# Designing a nanobody against bacterial RNA 2',3'-cyclic phosphodiesterase

The target is bacterial RNA 2',3'-cyclic phosphodiesterase: MEGTQLRVFVALEIPDEVREAIRSLIGQLEKNCRGARWAHVEGMHVTLKFIGEVPPERVGRIQAELAAVRSDQPVELSFRDVGFFPNERHPRVFWAGITSTPNLAELATEVERCMESLGIPREQRPFRPHLTLARFKSEEGLERLREALRNFKSLEFGSTRAREFHLYQSQLKPRGAEYTRLATFCFTPVKENPNSIKAGAT

The starting nanobody, numbered sequentially along its chain, is: QGQLVESGGGLVQPGGSLRLSCADAGDLLNLIYRAWYRQAPGKERELVARIFRSGSIKYADFVKGRFTISRDNAKSTLYLQMNSLKPEDTAMYYCARRDLTSSSGAYWGQGTRVTVSA

A model of the two together, with the target as the first chain:
């Protein structure tokens, strides 16, 4: 038996407005493509780094490194439009797009460097922030989905100015992954900081 | 071109109640949310309450259970029940709506004035 491991990742939270806009879109589209596994909006995050499985005793060191991450400015994110990976013809993933100020990628790079210093491998894929809306096992219903998408001239889910990121635990359950916020880290200067690190905040 | 029409404002004593209404003939297909905002003289507009298409509701912290947002989709009407009114609640109150396909964000009515004074 392998000992207890925590599967953890670092992410930004999305605003309620964005979550609800995506819920509305998914609710309209899911009938068109029943072969897809549609995302649960409650678990949506903007992932900065998948850390992977770690022993529980390493979480404290991970938190200490993350607590040092800084950015001079908030990260501005705009959530808009949709697309497919790897392509529209034979997609595996249907996603909502994110545009941002350049410091989002810089933040992700800093988190990568901090985690690498603890022996956690760097992500090899380019940083391409997005929100997964669905995953496809087959092409059943894809043309209906494409037709439904043509009914939208443009899609605007909302925007935010992020000042903090979180360390999450992911737990695989029979009904899908569940996420628990282990800690919160403020990466920008604030006028009235409570002078404490928010460990275990939810 | 959607139009939002607020009504129900007026003068009321502290501790009193008012019910604001907003007529919104827009369809529900592209709706993300409807909301009430307010703007006091010399201040920036601020959120009061928001109701999403899903029925999920968010209130500003200052509301503290005194106001209730609700809707009647059959009548295409949004409501704000305001109880225990305070002089600080004096403002123009605006109905707002945000749709999935709107690139310009939320749009607004003309507002209805609420005055709370002795």
């Amino acid at each position: 038996m392998e000992g207890t491991q925590l599967r953890v990742f670092v992410a930004l939270e999305i605003p309620d407005e964005v979550r609800e806009a995506i819920r509305s879109l998914i609710g309209q589209l899911e009938k068109n493509c029943r072969g897809a596994r549609w995302a649960h909006v409650e678990g949506m995050h903007v992932t900065l780094k998948f850390i992977g499985e770690v022993p529980p005793e390493r979480v404290g060191r991970i938190q200490a490194e993350l607590a040092a991450v800084r950015s001079d400015q908030p990260v501005e994110l705009s959530f808009r439009d949709v697309g497919f990976f790897p392509n529209e013809r034979h997609p595996r993933v249907f996603w909502a797009g994110i545009t941002s100020t350049p410091n989002l990628a810089e933040l992700a790079t800093e988190v990568e460097r901090c985690m690498e210093s603890l022996g956690i491998p760097r992500e090899q894929r380019p940083f391409r922030p997005h929100l997964t809306l669905a995953r496809f096992k087959s092409e059943e219903g894809l043309e209906r989905l494409r037709e439904a998408l043509r009914n939208f001239k443009s899609l605007e889910f909302g925007s935010t100015r992020a000042r903090e990121f979180h360390l999450y635990q992911s737990q695989l359950k029979p009904r899908g992954a569940e996420y628990t916020r282990l800690a919160t880290f403020c990466f920008t200067p604030v006028k009235e900081n409570p002078n404490s690190i928010k460990a275990g905040a939810t | 071109q959607g139009q939002l029409v607020e009504s129900g404002g007026g003068l009321v004593q502290p501790g009193g109640s008012l019910r604001l209404s907003c007529a919104d003939a827009g369809d529900l297909l592209n709706l993300i949310y409807r909301a009430w905002y307010r703007q006091a003289p010399g201040k920036e507009r601020e959120l009061v309450a928001r109701i999403f298409r899903s029925g999920s509701i968010k209130y500003a912290d200052f509301v503290k259970g005194r106001f209730t947002i609700s809707r009647d989709n059959a009548k295409s009407t949004l409501y704000l029940q305001m109880n225990s009114l305070k002089p600080e609640d004096t403002a123009m109150y605006y109905c707002a709506r945000r749709d999935l396909t709107s690139s310009s964000g939320a749009y607004w009515g003309q507002g209805t004035r609420v005055t709370v004074s002795a």

All structures and binding effects described here are computed, not measured.

## L29S, I32H and K58D

Q: In the binder's CDR1, Leu29 packs against target Gln28 and makes a backbone hydrogen bond to it, while Ile32 rests on target Ala21. CDR2's Lys58 grazes target Asp16. What happens with serine, histidine and aspartate in their places?

A: Predicted affinity is far lower, so the starting sequence remains the working design. No reliable binding pose emerges. Losing two hydrophobic side chains against the target helix may be responsible, but the replacements cannot be judged separately.

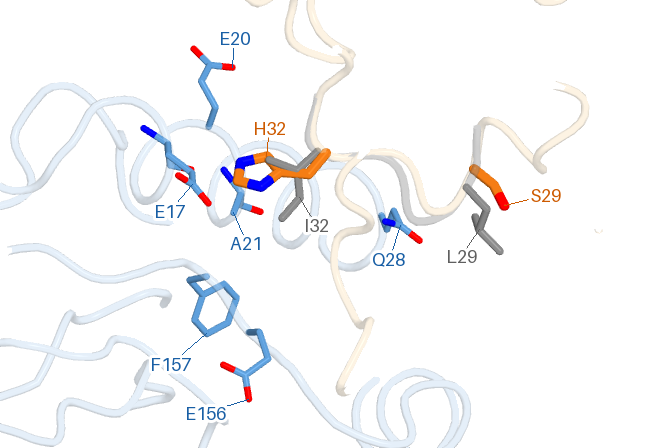
I32H and L29S overlaid on the starting pose near target Ala21 and Gln28, with old side chains gray, new ones orange and target residues blue. Throughout, dashed lines are the polar contacts of just the one model drawn; the text goes by what most predictions agree on, which may be fewer bonds.

## R53W and S102G

Q: CDR2's Arg53 hydrogen-bonds to target Ser24, and CDR3's Ser102 brushes target Glu156. How do tryptophan and glycine compare?

A: The calculation favors this mutant, which becomes the working design. Trp53 lies across target Ser24, Gly27 and Gln28. Gly102 makes only light contact, and binder Ser104 now packs against target Glu156. Target Gly27, lacking a side chain, plausibly leaves room on the helix for a broad ring, though either replacement could supply the gain.

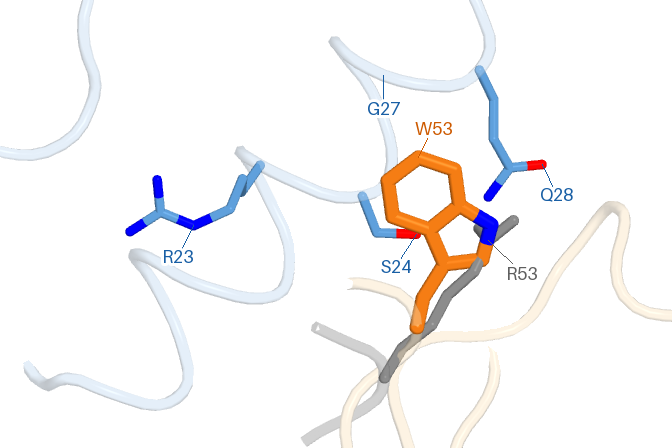
R53W beside target Arg23, Ser24, Gly27 and Gln28.

## L28F

Q: CDR1's Leu28 only just reaches target Gln28. What does the larger phenylalanine do here?

A: It is expected to hurt and is dropped. Phe28 has no lasting target contact, and binder Leu100 loses its packing against target Leu155. The ring may shift how the loops sit without offering anything in return.

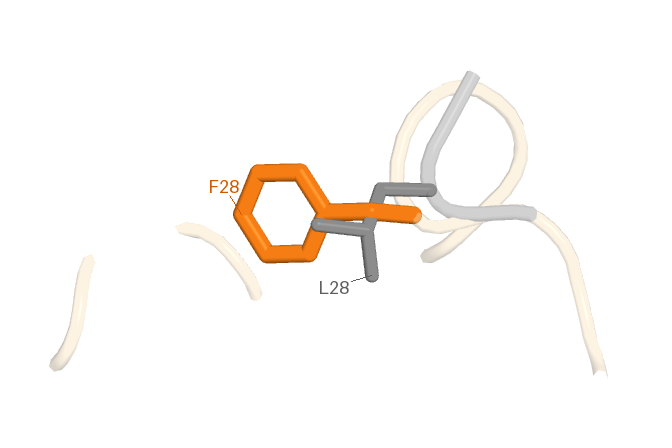
L28F, with no target residue close enough to draw.

## R50Y and L100V

Q: CDR2's Arg50 lightly touches target Glu17. CDR3's Leu100 nestles among target Ala21, Leu25, Phe152, Leu155 and Phe157, and its backbone hydrogen-bonds to that of target Glu156. What follows when they become tyrosine and valine?

A: The pair is strongly disfavored by the calculation and is set aside. The binder can no longer be placed with confidence. Valine may be too short to fill the hydrophobic pocket, and removing a positive charge near target Glu17 could add to the cost.

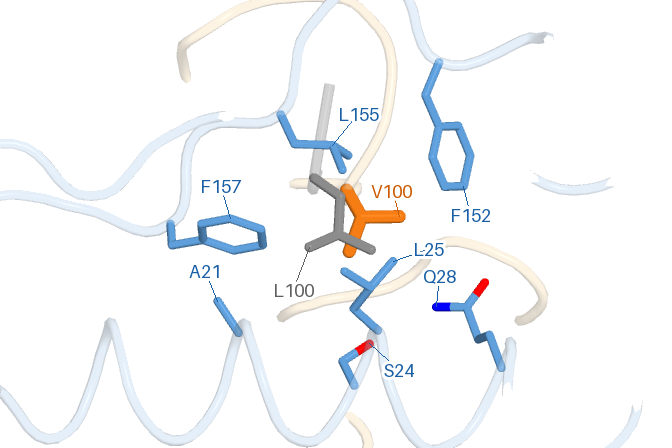
L100V among target Ala21, Leu25, Phe152, Leu155 and Phe157.

## W53N, R98I and L100D

Q: Binder Trp53 covers the target helix, and Leu100 fills the pocket. CDR3's Arg98 forms a salt bridge with target Glu17 and a hydrogen bond to the backbone of target Glu156. How do asparagine at 53, isoleucine at 98 and aspartate at 100 fare?

A: Predicted affinity is much lower, and the working design stands. There is no dependable pose to inspect. Each replacement removes the chemistry behind an existing contact, so any could contribute.

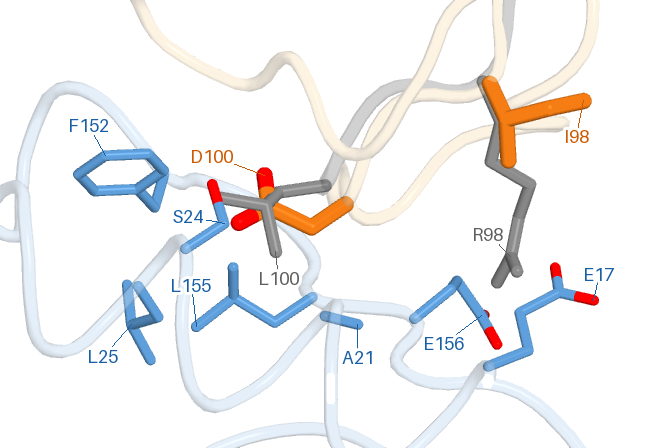
L100D and R98I overlaid on the working design's pose near target Glu17, Leu25, Phe152 and Glu156.

## R98K, L100I and G102E

Q: Binder Arg98 links target Glu17 and Glu156, Leu100 occupies the pocket, and Gly102 skims target Ser154 and Glu156. What comes of two conservative replacements plus a glutamate at 102?

A: Together they are expected to hurt badly, and none is kept. The modelled pose becomes uncertain. Lysine lacks arginine's spread of hydrogen-bond donors, isoleucine branches differently from leucine, and the new glutamate may repel target Glu156. Which matters most is unresolved.

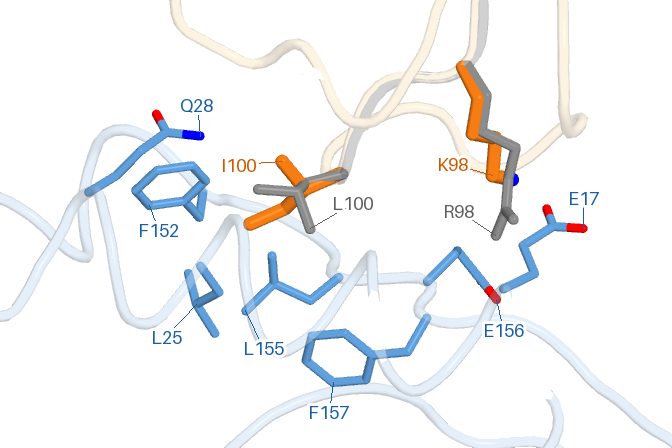
L100I and R98K overlaid on the working design's pose near target Glu17, Leu25, Glu156 and Phe157.

## G102R

Q: Binder Gly102 sits at the fringe of target Ser154 and the acidic Glu156. What does a positive charge do here?

A: Predicted affinity is essentially unchanged, so glycine stays. Arg102 merely brushes target Glu156 without forming a salt bridge. Binder Leu100 and Ser104 lose their packing against target Leu155 and Glu156, respectively. An opposite charge nearby is apparently not enough for a net gain.

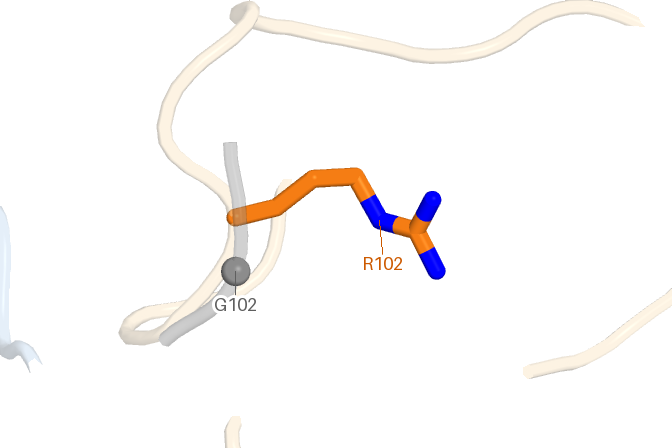
G102R, with no target residue near enough to be shown.

## L100D

Q: Binder Leu100 contacts target Ala21, Leu25, Phe152, Leu155 and Phe157. What happens when aspartate here is the only replacement?

A: The calculation strongly disfavors it, and leucine is retained. This change alone leaves the binder without a convincing pose. The likely reason is that a carboxylate must shed water to enter the pocket and finds no compensating partner among those nonpolar side chains.

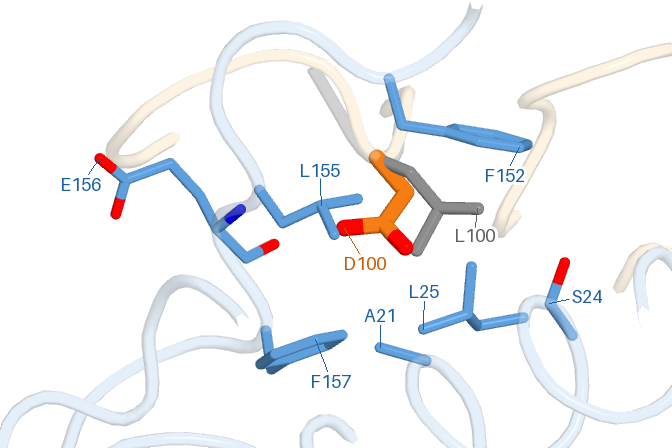
L100D overlaid on the working design's pose among target Ala21, Leu25, Phe152, Leu155 and Phe157.

## F52G, L100R and S104Y

Q: CDR2's Phe52 leans on target Glu20. In CDR3, Leu100 sits in the pocket and Ser104 meets target Glu156. How does a mutant with glycine, arginine and tyrosine compare?

A: Its predicted affinity is far lower, and it is discarded. No trustworthy pose is found. Arginine probably suits the nonpolar pocket no better than aspartate, although losing the ring at 52 or adding one at 104 may also matter.

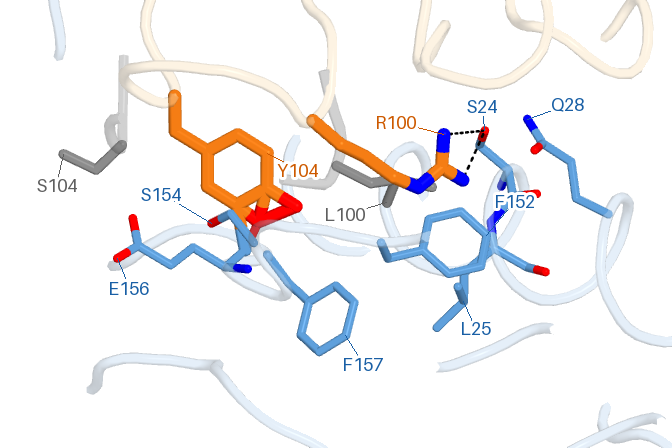
L100R and S104Y near target Leu25, Phe152, Glu156 and Phe157.

## S56K

Q: CDR2's Ser56 makes glancing contact with target Glu20. What is the effect of lysine?

A: Predicted affinity is higher, and S56K joins the working design. Lys56 forms a salt bridge with target Asp16 and packs along target Glu20, although binder Trp53 loses its packing against target Gln28. Lysine's length and positive charge seem well matched to this acidic end of the helix.

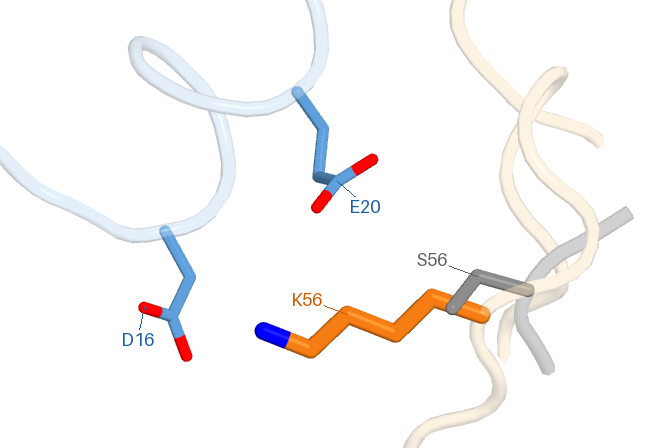
S56K beside target Asp16 and Glu20.

## Y33N

Q: CDR1's Tyr33 only grazes target Glu17 in the working design. What if it becomes the smaller asparagine?

A: This is expected to hurt severely, so tyrosine stays. The binder has no well-defined placement. The light contact does not explain so large an effect; the ring may instead support neighboring binder loops.

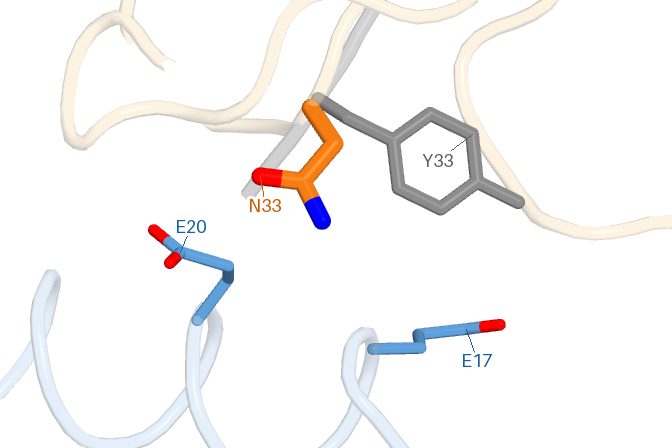
Y33N overlaid on the working design's pose near target Glu17 and Glu20.

## R98G

Q: Binder Arg98 pairs with target Glu17 and hydrogen-bonds to the backbone of target Glu156. How does the design respond to glycine?

A: Predicted affinity ends up much lower, and arginine is kept. No reliable pose remains. Glycine has no side chain to make those interactions and may also loosen CDR3 close to binder Leu100.

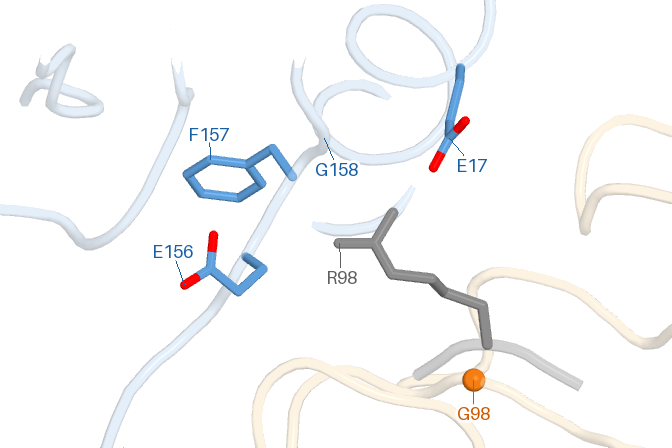
R98G near target Glu17, Glu156, Phe157 and Gly158.

## L28M, F52Y and I57L

Q: Binder Leu28 brushes target Gln28, binder Phe52 packs against target Glu17 and Glu20, and CDR2's Ile57 has no consistent target contact. What do methionine, tyrosine and leucine bring?

A: The trio is favored by the calculation and enters the working design. Met28 still touches lightly, Tyr52 meets the same glutamates, and Leu57 stays off the interface. These contacts do not explain the gain. Tyrosine's hydroxyl might suit the polar surroundings, but its effect is not isolated.

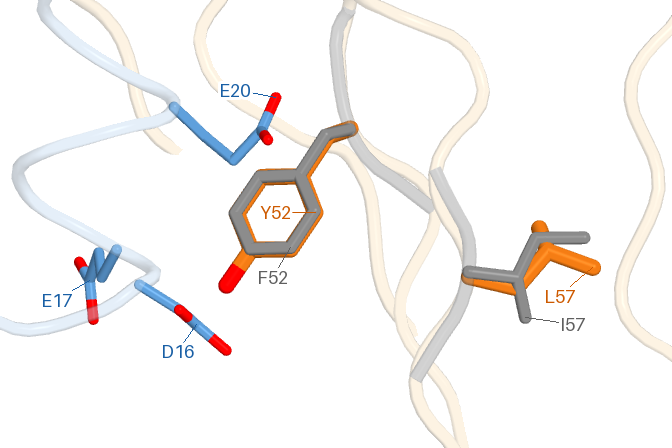
F52Y and I57L with target Asp16, Glu17 and Glu20.

## Y33H, S54Q and S104N

Q: Binder Tyr33 now packs against target Glu17, CDR2's Ser54 hydrogen-bonds to target Glu20, and binder Ser104 skims target Glu156. What results from histidine, glutamine and asparagine?

A: The calculation heavily disfavors the combination, leaving the working design as it is. The mutant's pose is too uncertain to interpret. Losing Tyr33 is a plausible cause, given Y33N, and glutamine may be too long to reproduce serine's hydrogen bond.

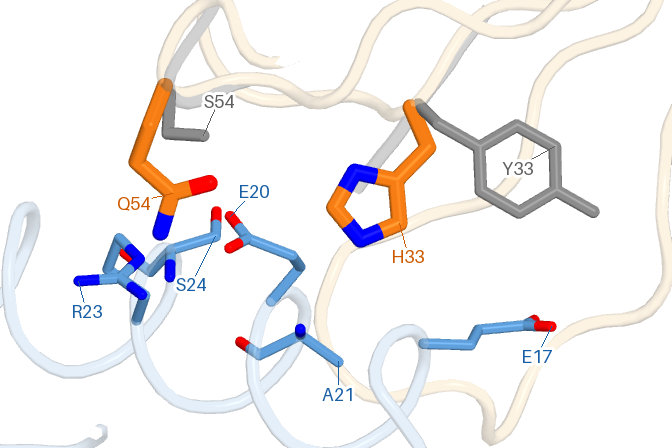
S54Q and Y33H overlaid on the working design's pose near target Glu17, Glu20 and Arg23.

## N30G, D99L and S103G

Q: CDR1's Asn30 lightly touches target Gln28, Asn151 and Phe152, while CDR3's Asp99 and Ser103 graze target Glu156. How do two glycines and a leucine fare?

A: They are expected to help, and all three are carried forward. Gly30 makes a backbone hydrogen bond to target Gln28. Leu99 has no persistent target contact, Gly103 stays marginal, and binder Tyr33 loses its packing against target Glu17. Glycine may let CDR1 settle closer, and removing Asp99 may ease repulsion from target Glu156, but the credit cannot be divided.

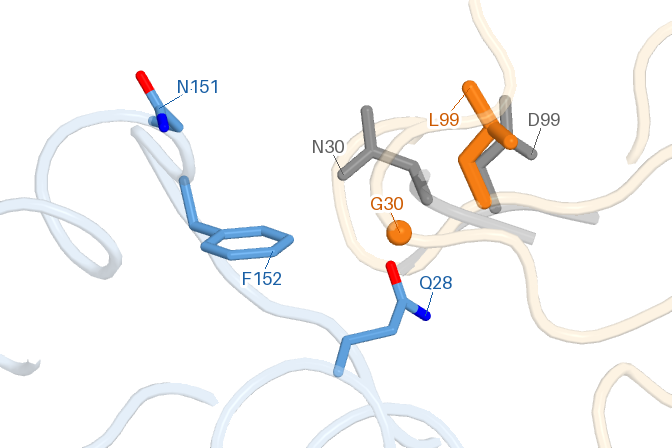
N30G and D99L with target Gln28, Asn151 and Phe152.

## L29F, W53Y and L57I

Q: Binder Leu29 now rests on target Asn151 and Phe152, and binder Trp53 covers target Ser24, Gly27 and Gln28. Binder Leu57 lies off the interface. What happens with phenylalanine, tyrosine and a return to isoleucine?

A: Predicted affinity is lower, so the mutant is not adopted. Phe29 and Tyr53 keep the same partners, and Ile57 still has none. Binder Leu31 and Ser104 even gain backbone hydrogen bonds to target Gln28 and Glu156, respectively, and binder Leu100 gains packing against target Phe152. The contacts leave the decline unexplained.

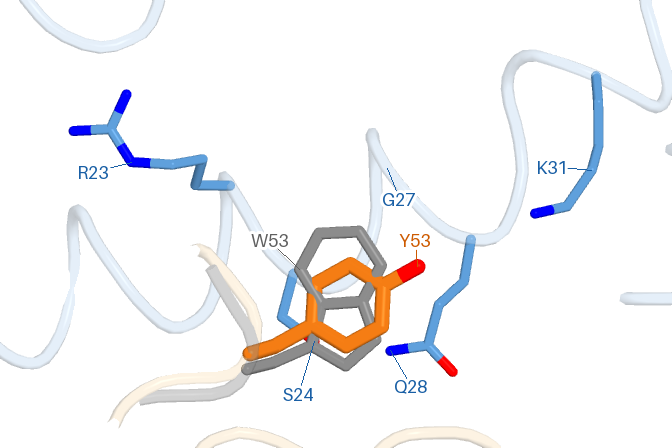
W53Y beside target Ser24, Gly27, Gln28 and Lys31.

## T101Y

Q: CDR3's Thr101 packs against target Phe152. How does tyrosine do beside that ring?

A: It is disfavored by the calculation, and threonine remains. Tyr101 still meets target Phe152, and binder Lys58 gains a salt bridge with target Glu17, but binder Leu100 loses its packing against target Leu155. The bulkier neighbor may disturb how leucine sits in the pocket.

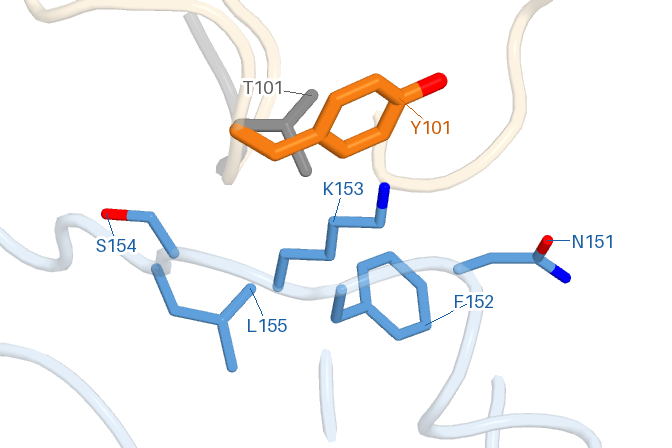
T101Y near target Asn151, Phe152 and Leu155.

## The final design

The best design carries L28M, N30G, F52Y, R53W, S56K, I57L, D99L, S102G and S103G. Its predicted affinity is far higher than that of the starting nanobody, and its interface is modelled with confidence.

Its sequence is: QGQLVESGGGLVQPGGSLRLSCADAGDMLGLIYRAWYRQAPGKERELVARIYWSGKLKYADFVKGRFTISRDNAKSTLYLQMNSLKPEDTAMYYCARRLLTGGSGAYWGQGTRVTVSA

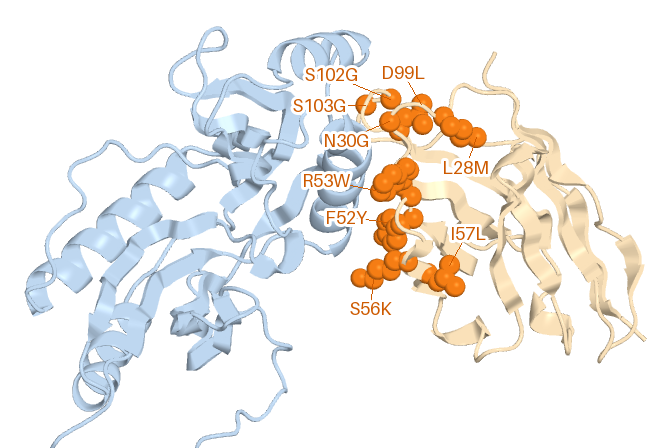
The final complex, with the target pale blue, the binder pale orange and side chains that differ from the start as orange spheres.

## What this target wants from a binder

The predictions favor leucine at binder position 100, set against target Ala21, Leu25, Leu155 and Phe157, with its backbone bonded to that of target Glu156. Beside it, they favor binder Arg98, which also hydrogen-bonds to that backbone, and the compact Thr101 against target Phe152.

At the acidic end of the target helix, the favored design offers positive charges, hydroxyls and a ring. Binder Arg50 pairs with target Glu17, while binder Tyr52, Ser54 and Lys56 gather around target Glu20. The earlier salt bridges from binder Lys56 and Arg98 are absent from the final model, so the exact charge pairings seem changeable.

Farther along the helix, binder Trp53 supplies a broad aromatic face over target Gly27. CDR1 contributes backbone hydrogen bonds from Gly30 and Leu31, along with aliphatic packing from Ile32 on target Ala21 and Leu29 on target Asn151 and Phe152.

The predictions argue against a charge at binder position 100, stripping away Arg98, shrinking Tyr33 despite its modest contact, and bulky rings at binder positions 28 and 101. Even valine and isoleucine at 100 deserve caution, though both appear only alongside other replacements.